# Substitutions in a nanobody designed against Enhancer of rudimentary homolog

Target, Enhancer of rudimentary homolog: MSHTILLVQPTKRPEGRTYTDYESVNGCMEGVCKLYEEHWKRMNPNSPSITYNISQLCDFIDDVADLSCFVYQADTQTYQPYNKDWIKEKIDMLLC

Starting nanobody, numbered sequentially along the chain: QVQLVESGGGLVQAGGSLRLSCAASGRPSGTFARGWFRQAQGKEREFVATIRLIGGTTYYTNSVKGRFTISRDDATNTVYLQMNSLKPEDTAIYYCAASLRLSPDGPQRPEDYDYWGQGTQVTVSS

In silico complex, binder last:
Amino acid sequence: MSHTILLVQPTKRPEGRTYTDYESVNGCMEGVCKLYEEHWKRMNPNSPSITYNISQLCDFIDDVADLSCFVYQADTQTYQPYNKDWIKEKIDMLLC
Amino acid sequence: QVQLVESGGGLVQAGGSLRLSCAASGRPSGTFARGWFRQAQGKEREFVATIRLIGGTTYYTNSVKGRFTISRDDATNTVYLQMNSLKPEDTAIYYCAASLRLSPDGPQRPEDYDYWGQGTQVTVSS
């Protein structure tokens, strides 16, 4: 269980930046999935259903202006920063 | 390709418990969700439970909430369905399934699932 902070800046506008705490990396990656789901619902409010695959999620991640996470390291008592590429790879690993 | 194998079915008295297992073999790259469906004789296959593999959020059909628990073991790539307080209407062939798709509610439709097991019979006697 590694406390994880997700930084999201949806567009180039820095006033839209948010930080969200999660109990774990797995929970944080679910938060990334939910971010896409919320985006989709906002863009398609009349759509009767939403299902998506890894390719659609990764395209969304690529389009977000800034997406990073900070993972607590118990052995050093520090937060390690990770970027979009790490996040995509981690999601892919969790699906194996 | 993914192969899913159910086990743990059988005959049990009403009020009893069973634990179903679904082992996955192969490398199911891109699997977002694992689920259980059931089909009683003469009826359509119906959703029972699903677990999202990222985050572990679970969803259940109303008739099993509070009685059934879906869980997974990442180390063995196995998904379980713990079935408690079993009723005769729970009698069915139980199928495990895996989806390459995700949705906010699961997914819960059979057409959303890409891989299926052969099924295991659960019979609950009164």

All structures and effects on binding described here were computed by a prediction model, and none was measured in the laboratory.

1. Ile54→Val + Leu100→Ser was expected to give a weaker binder than the starting nanobody, which remained the working design. The binder's Ile54, in CDR2, had packed against target Met29, Glu30, Cys33, Ile91, Leu94 and Leu95, whereas Leu100 in CDR3 only grazed target Tyr52 and Asn53. The variant could not be placed reliably on the target. Valine may have underfilled that largely hydrophobic site, but the two substitutions could not be judged separately.

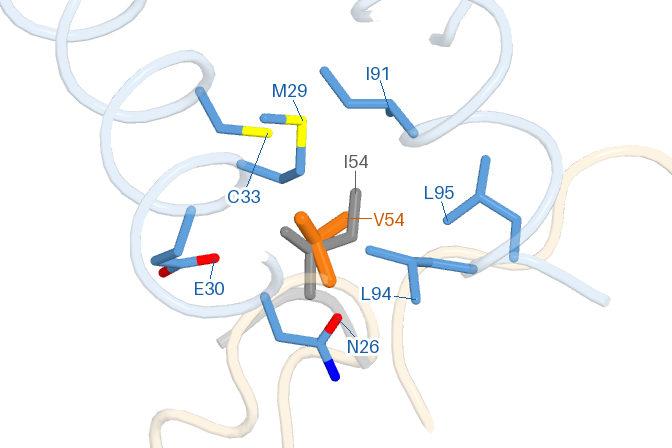
Ile54→Val near target Met29, Cys33, Ile91 and Leu95, with the old side chain gray, the new one orange and target residues blue. Only one of the repeated predictions is pictured each time, with dashes for its possible hydrogen bonds; a bond that most other predictions lack is treated as absent in the text.

2. Gln108→Arg ranked lower and was dropped. This CDR3 glutamine had made no consistent contact with the target, yet adding a positive charge there left the binding mode uncertain. The contacts offered no explanation.

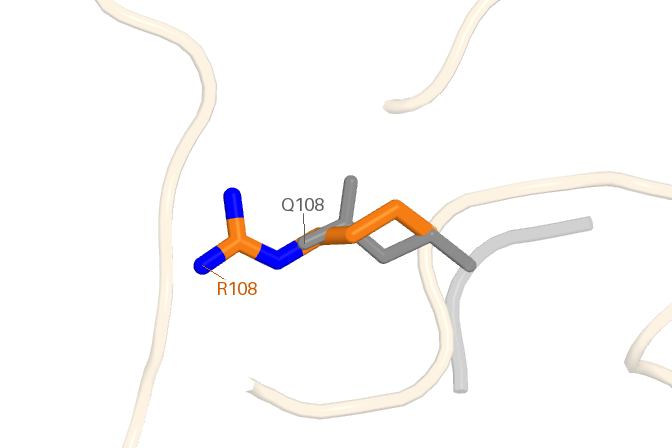
Gln108→Arg, with no target residue close enough to be drawn.

3. Leu53→Tyr + Gly55→Phe was expected to reduce affinity sharply, and no dependable complex emerged. In CDR2, Leu53 had lacked a stable target contact, and Gly55 had brushed target Asn26 and Glu30. Two aromatic rings flanking the binder's Ile54 may have crowded the loop against the target helix, though either could have been responsible.

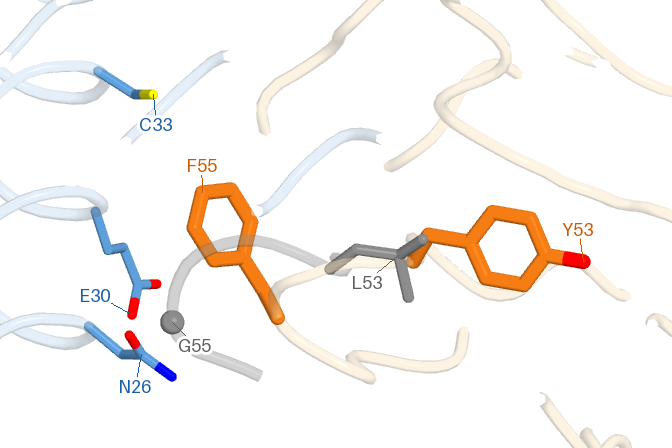
Leu53→Tyr + Gly55→Phe near target Asn26, Glu30 and Cys33.

4. With Arg52→Ser, the nanobody was less likely to bind, by the model. The CDR2 arginine had formed salt bridges with Glu30 and Glu37 on a target helix. Serine has neither the charge nor the reach to replace them, which plausibly explained why the variant found no well-defined position on the target.

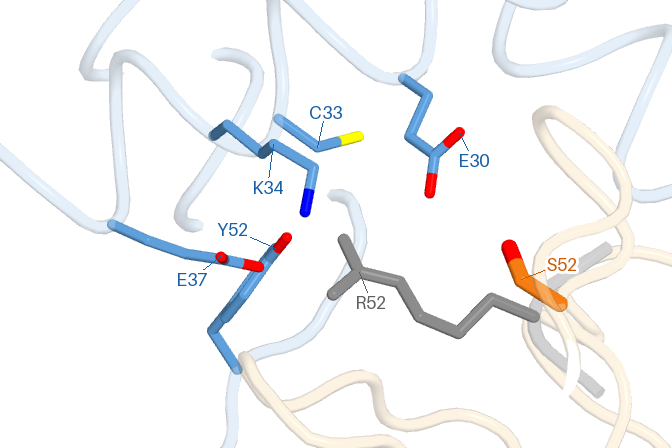
Arg52→Ser near target Glu30, Cys33 and Glu37.

5. Gly30→Leu + Ile54→Val was expected to be a much weaker binder, so the starting sequence stayed in place. Gly30 in CDR1 had lightly touched target Leu95, and this design added bulk there while again shortening the well-packed isoleucine of CDR2. No trustworthy complex was obtained. Both valine designs had now lost ground, but each carried another substitution.

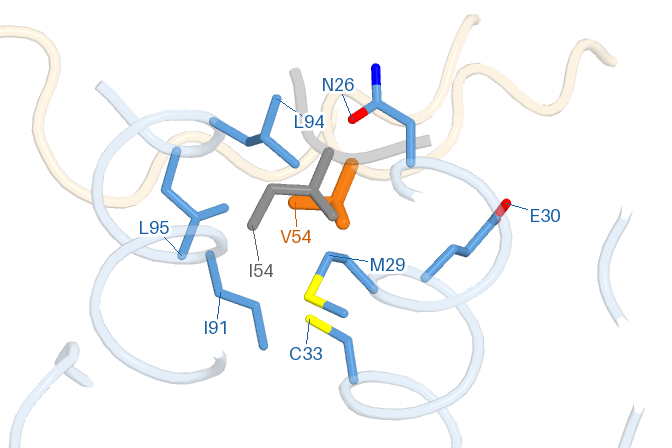
Ile54→Val near target Met29, Cys33, Ile91 and Leu94.

6. Phe32→Tyr + Leu102→Asn was expected to enhance affinity and became the working design. In CDR1, Phe32 had packed against target Asn53, Ile54, Leu57 and Leu95; tyrosine gave up Leu57 and picked up Tyr52. In CDR3, Leu102 had packed against target Cys33 and Tyr52 and paired with the Tyr52 backbone. Asparagine lost Cys33, kept the rest and added a hydrogen bond to Tyr52, while neighboring Ser103 eased off target Thr51. The added bond may have helped, but this design could not assign the credit.

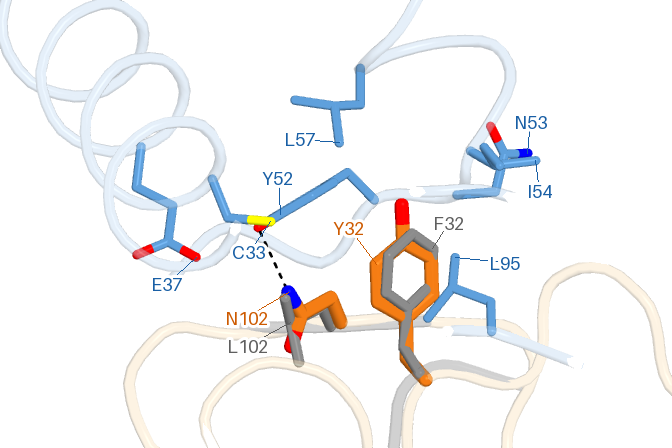
Phe32→Tyr + Leu102→Asn near target Cys33, Tyr52, Ile54, Leu57 and Leu95.

7. Asn102→Ser ranked below the working design. Serine retained the backbone pairing, the additional hydrogen bond and the packing with target Tyr52, so the contacts did not account for the difference. Perhaps the longer amide fitted the site better than a small hydroxyl.

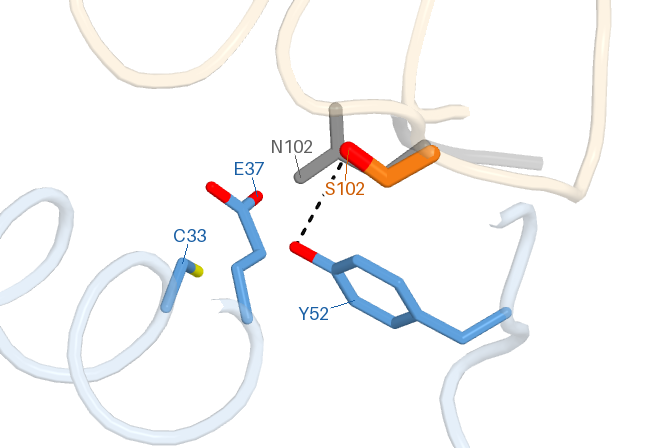
Asn102→Ser near target Cys33, Glu37 and Tyr52.

8. Gly55→Ala + Asn102→Arg was far less likely to bind, by the model. Arginine kept the interactions with target Tyr52, packed on Cys33 and formed salt bridges with Glu30 and Glu37. In CDR2, alanine packed against target Glu30 but lacked the glycine's backbone hydrogen bond to Asn26, and the binder's Ile54 lost target Ile91. A displaced CDR2 may have outweighed the new salt bridges, or the arginine may itself have fitted poorly.

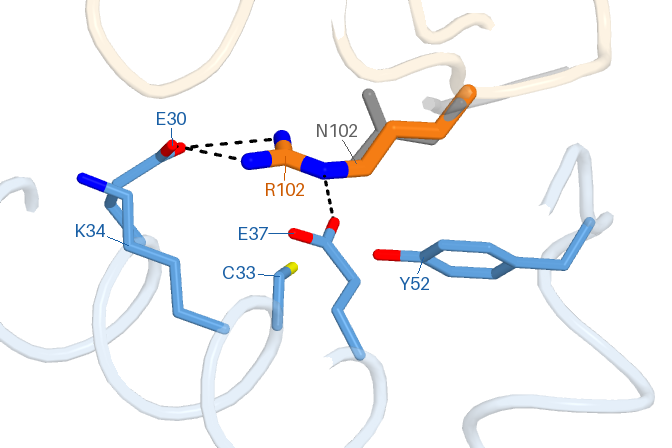
Asn102→Arg near target Glu30, Cys33, Glu37 and Tyr52.

9. Ser103→Phe was expected to make a stronger binder and was carried forward with Tyr32 and Asn102. The CDR3 serine had only skimmed target Glu37, Ile50, Thr51 and Tyr52, whereas the phenyl ring packed against Thr51. Pro104 lost target Ile50, but the binder engaged the end of the target chain more closely: Pro28 packed on Cys96, Gly30 paired with the Leu95 backbone, and framework Arg72 hydrogen-bonded to the Leu94 backbone. The ring seemed to improve the seating of the whole nanobody.

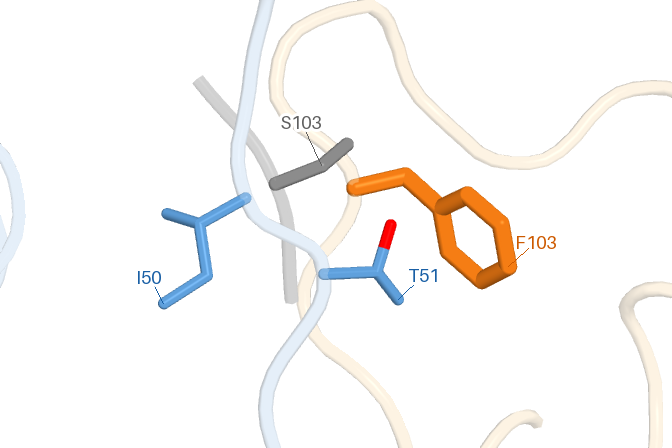
Ser103→Phe near target Ile50 and Thr51.

10. Asn102→Leu, a return to the original residue, was expected to reduce affinity greatly. Asparagine had held target Tyr52 through packing and hydrogen bonds, and with leucine the complex could no longer be modelled with confidence. Since leucine is similar in size but has no polar side-chain atoms, the amide appeared to matter, and Asn102 stayed.

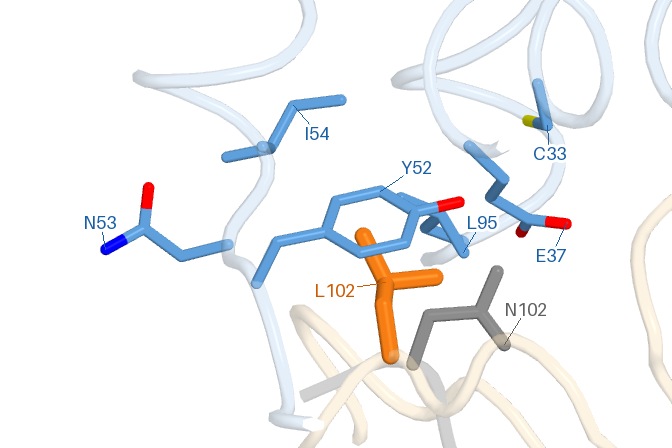
Asn102→Leu near target Cys33, Glu37 and Tyr52.

11. Tyr32→Phe, also a reversion, ranked far higher and became the working design. Phenylalanine kept the packing against target Tyr52, Asn53, Ile54 and Leu95 and recovered Leu57, although the binder's Arg72 lost a hydrogen bond to the target Cys96 backbone. The tyrosine hydroxyl had probably been unwelcome in this mostly nonpolar site. Together with the previous design, this pointed to Asn102 as the source of the gain in design 6.

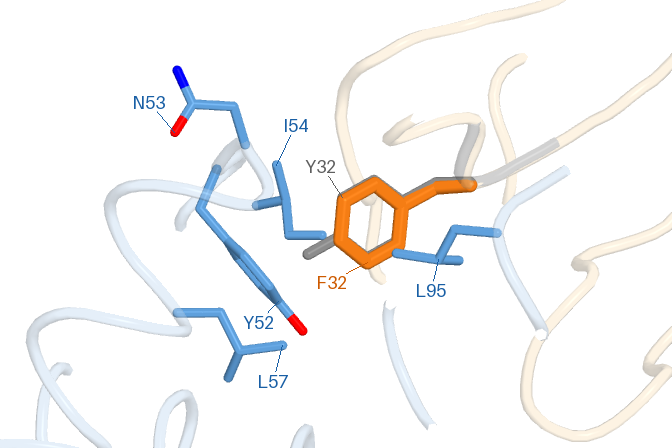
Tyr32→Phe near target Tyr52, Asn53, Ile54, Leu57 and Leu95.

12. Ile54→Phe was expected to be a weaker binder and was not kept. The ring reached the same target residues as isoleucine, and Asn102 gained a hydrogen bond to target Glu37. However, Phe32 lost target Leu57, and Arg72 lost its bond to the Leu94 backbone. The site apparently accepted the larger side chain only by shifting the surrounding interface.

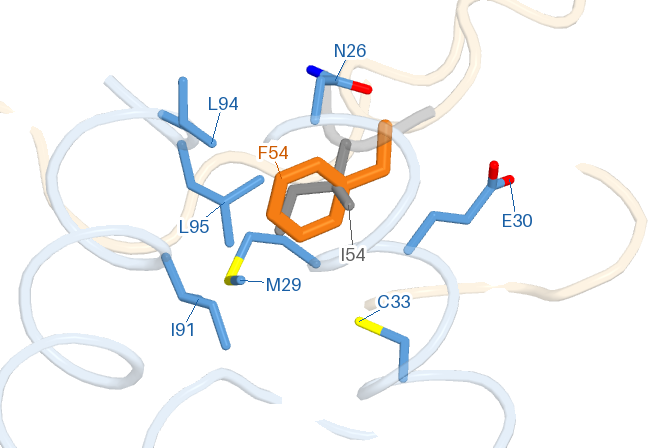
Ile54→Phe near target Met29, Cys33, Ile91, Leu94 and Leu95.

13. Leu100→Lys left the predicted affinity about the same, and leucine was retained. Both side chains made only glancing contact with target Tyr52 and Asn53, consistent with a peripheral CDR3 position that could tolerate a charge. The binder's Ser29 lost its hydrogen bond to target Asp92 at no evident cost.

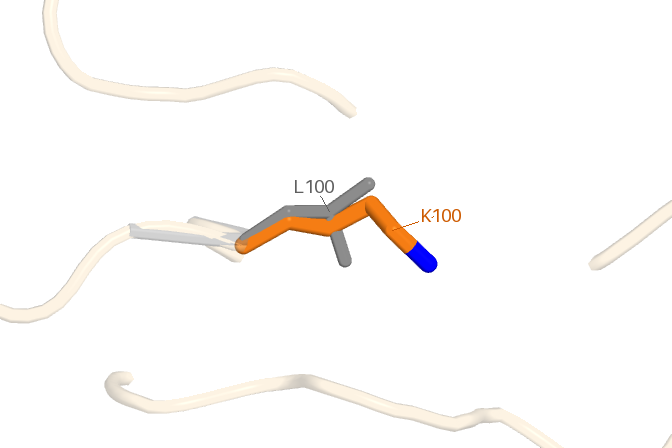
Leu100→Lys, with no target residue near enough to be drawn.

14. Phe32→Leu was much less likely to bind, by the model. Leucine still packed against target Asn53, Ile54 and Leu95 but missed Tyr52 and Leu57, and CDR1 residues 28 to 30 lost their hold on target Cys96, Asp92 and Leu95. New polar contacts from binder Arg52, Thr57 and Asn102 did not compensate. Hydrophobicity alone seemed insufficient here without the breadth of an aromatic ring.

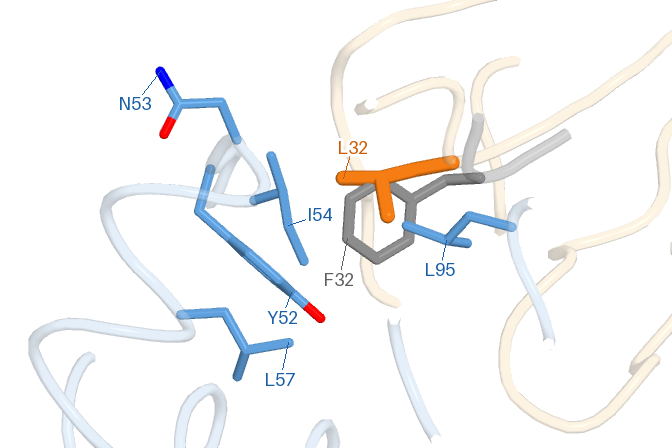
Phe32→Leu near target Tyr52, Ile54, Leu57 and Leu95.

15. Arg101→Tyr ranked about level with the working design and was not adopted. The CDR3 arginine had packed against target Tyr52, and tyrosine extended this to Thr51 and Asn53. Binder Arg27 also gained a salt bridge to target Asp92, and Thr31 a hydrogen bond to the Leu95 backbone. The extra contacts brought no clear benefit, but the positive charge at 101 appeared dispensable.

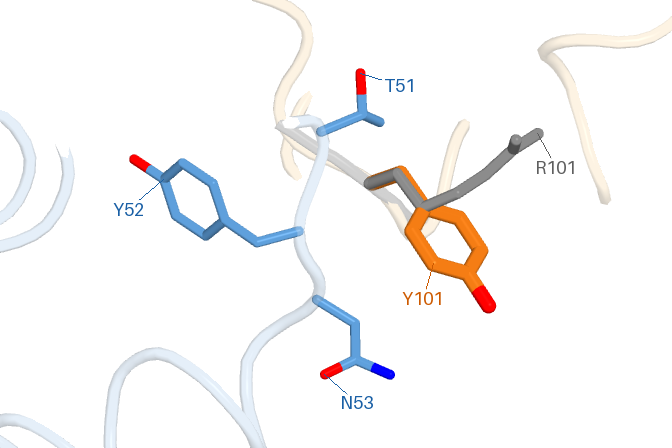
Arg101→Tyr near target Thr51, Tyr52 and Asn53.

16. Leu53→Ile was expected to have little effect on affinity, so leucine stayed. Isoleucine preserved the CDR2 packing against target Leu95 but not the backbone hydrogen bond to Asn26. The contacts of Phe32 with target Leu57 and of Arg72 with target Leu94 also disappeared, as in design 12, suggesting that their loss alone did not explain that earlier decline.

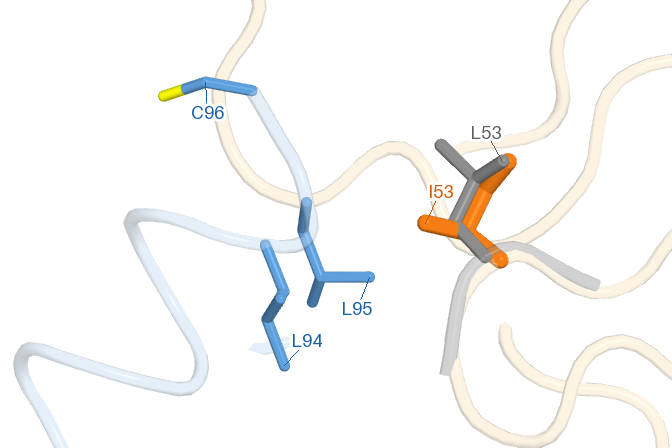
Leu53→Ile near target Leu94, Leu95 and Cys96.

17. Phe32→Tyr + Gly55→Leu ranked far lower. Tyrosine again failed to pack against target Leu57. Leucine pressed against target Asn26 and Glu30, the backbone bonds from binder residues 53 and 55 to Asn26 disappeared, and the binder's Ile54 withdrew from target Cys33 and Ile91, though Arg52 gained a salt bridge to Glu30. Design 11 had already shown tyrosine to be costly, so the leucine's share was uncertain, but the disturbance of CDR2 resembled that seen with alanine.

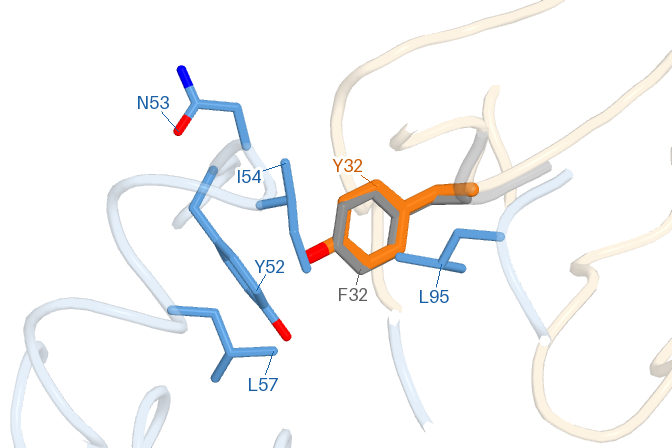
Phe32→Tyr near target Tyr52, Ile54, Leu57 and Leu95.

18. Ser29→Tyr + Gly30→Leu was expected to be a considerably weaker binder. Tyrosine gave up the serine's hydrogen bond to target Asp92 and scarcely reached Cys96, while leucine packed on Asp92 and Leu95 in place of the glycine's backbone pairing with Leu95. Binder Pro28 lost target Cys96 and Phe32 lost Tyr52, and new contacts from Arg52 to Glu30 and Pro104 to Glu37 did not offset this. The added bulk probably kept CDR1 from lying closely along the end of the target chain.

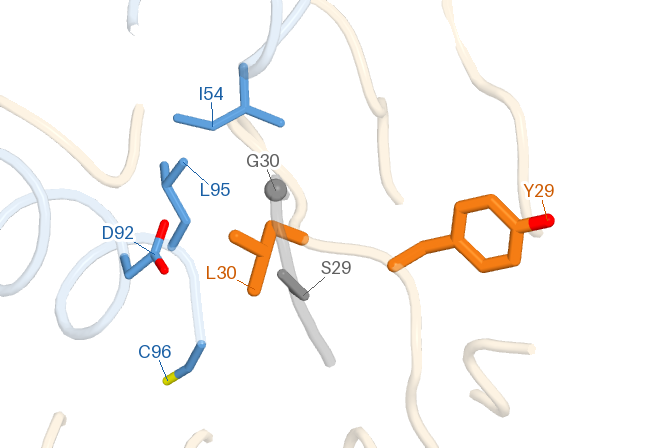
Ser29→Tyr + Gly30→Leu near target Asp92, Leu95 and Cys96.

19. Gly56→Ser + Thr57→Leu was about as likely to bind as the working design, by the model, and did not replace it. Before and after, these CDR2 positions merely brushed target Asn26 and Glu30, respectively, which fitted their tolerance of larger side chains. A new salt bridge from binder Arg52 to target Glu30 made no apparent difference.

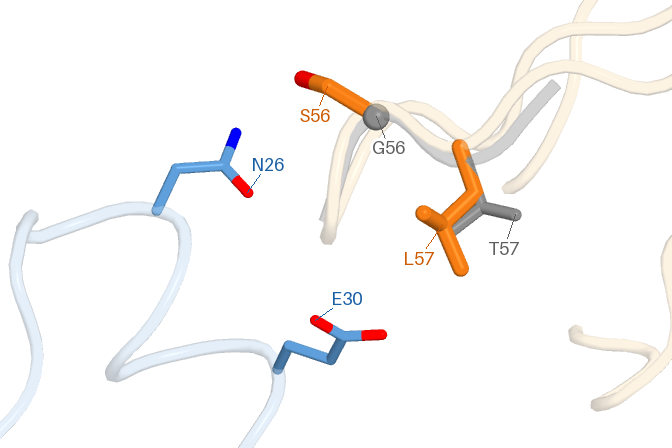
Gly56→Ser + Thr57→Leu near target Asn26 and Glu30.

Design 11 was the best overall. It differed from the start only by Leu102→Asn + Ser103→Phe, had a confidently modelled interface and was expected to be a much stronger binder.

Final nanobody: QVQLVESGGGLVQAGGSLRLSCAASGRPSGTFARGWFRQAQGKEREFVATIRLIGGTTYYTNSVKGRFTISRDDATNTVYLQMNSLKPEDTAIYYCAASLRNFPDGPQRPEDYDYWGQGTQVTVSS

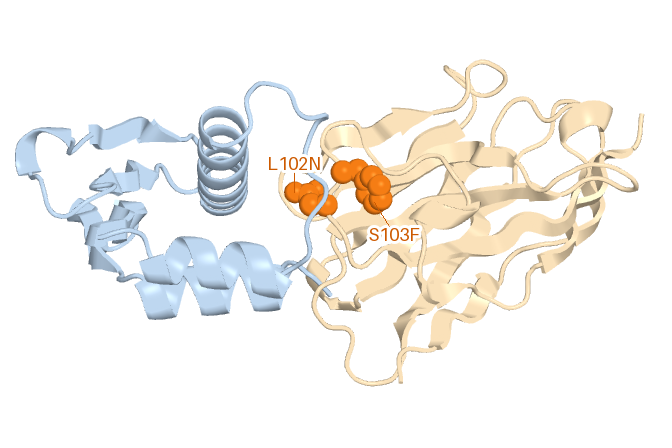
The whole final complex, with the target pale blue, the binder pale orange and the side chains that differ from the start as orange spheres.

The predictions favored a binder with two closely fitted hydrophobic anchors. At binder position 32, phenylalanine covered target Tyr52, Asn53, Ile54, Leu57 and Leu95, and both the more polar tyrosine and the smaller leucine ranked far lower. At binder position 54, isoleucine suited the surface formed by target Met29, Cys33, Ile91, Leu94 and Leu95. Phenylalanine did worse there, as did both paired designs containing valine.

Along the target loop containing Thr51 and Tyr52, the model preferred asparagine at binder position 102 over serine or leucine, and phenylalanine over serine at 103. Binder Arg52 seemed worth retaining, since replacing it hurt the starting design, although its salt bridges were not a steady feature of the final complex.

The predictions also favored keeping glycine at binder positions 30 and 55, where the backbone hydrogen-bonded to target Leu95 and Asn26. Every design that enlarged either ranked far lower, though always with a second substitution. Binder positions 53, 56, 57, 100 and 101 tolerated some changes without gaining from them. The substitutions to avoid were chiefly those that disturbed the anchors or the close approach of the backbone, a loss that extra salt bridges did not repair.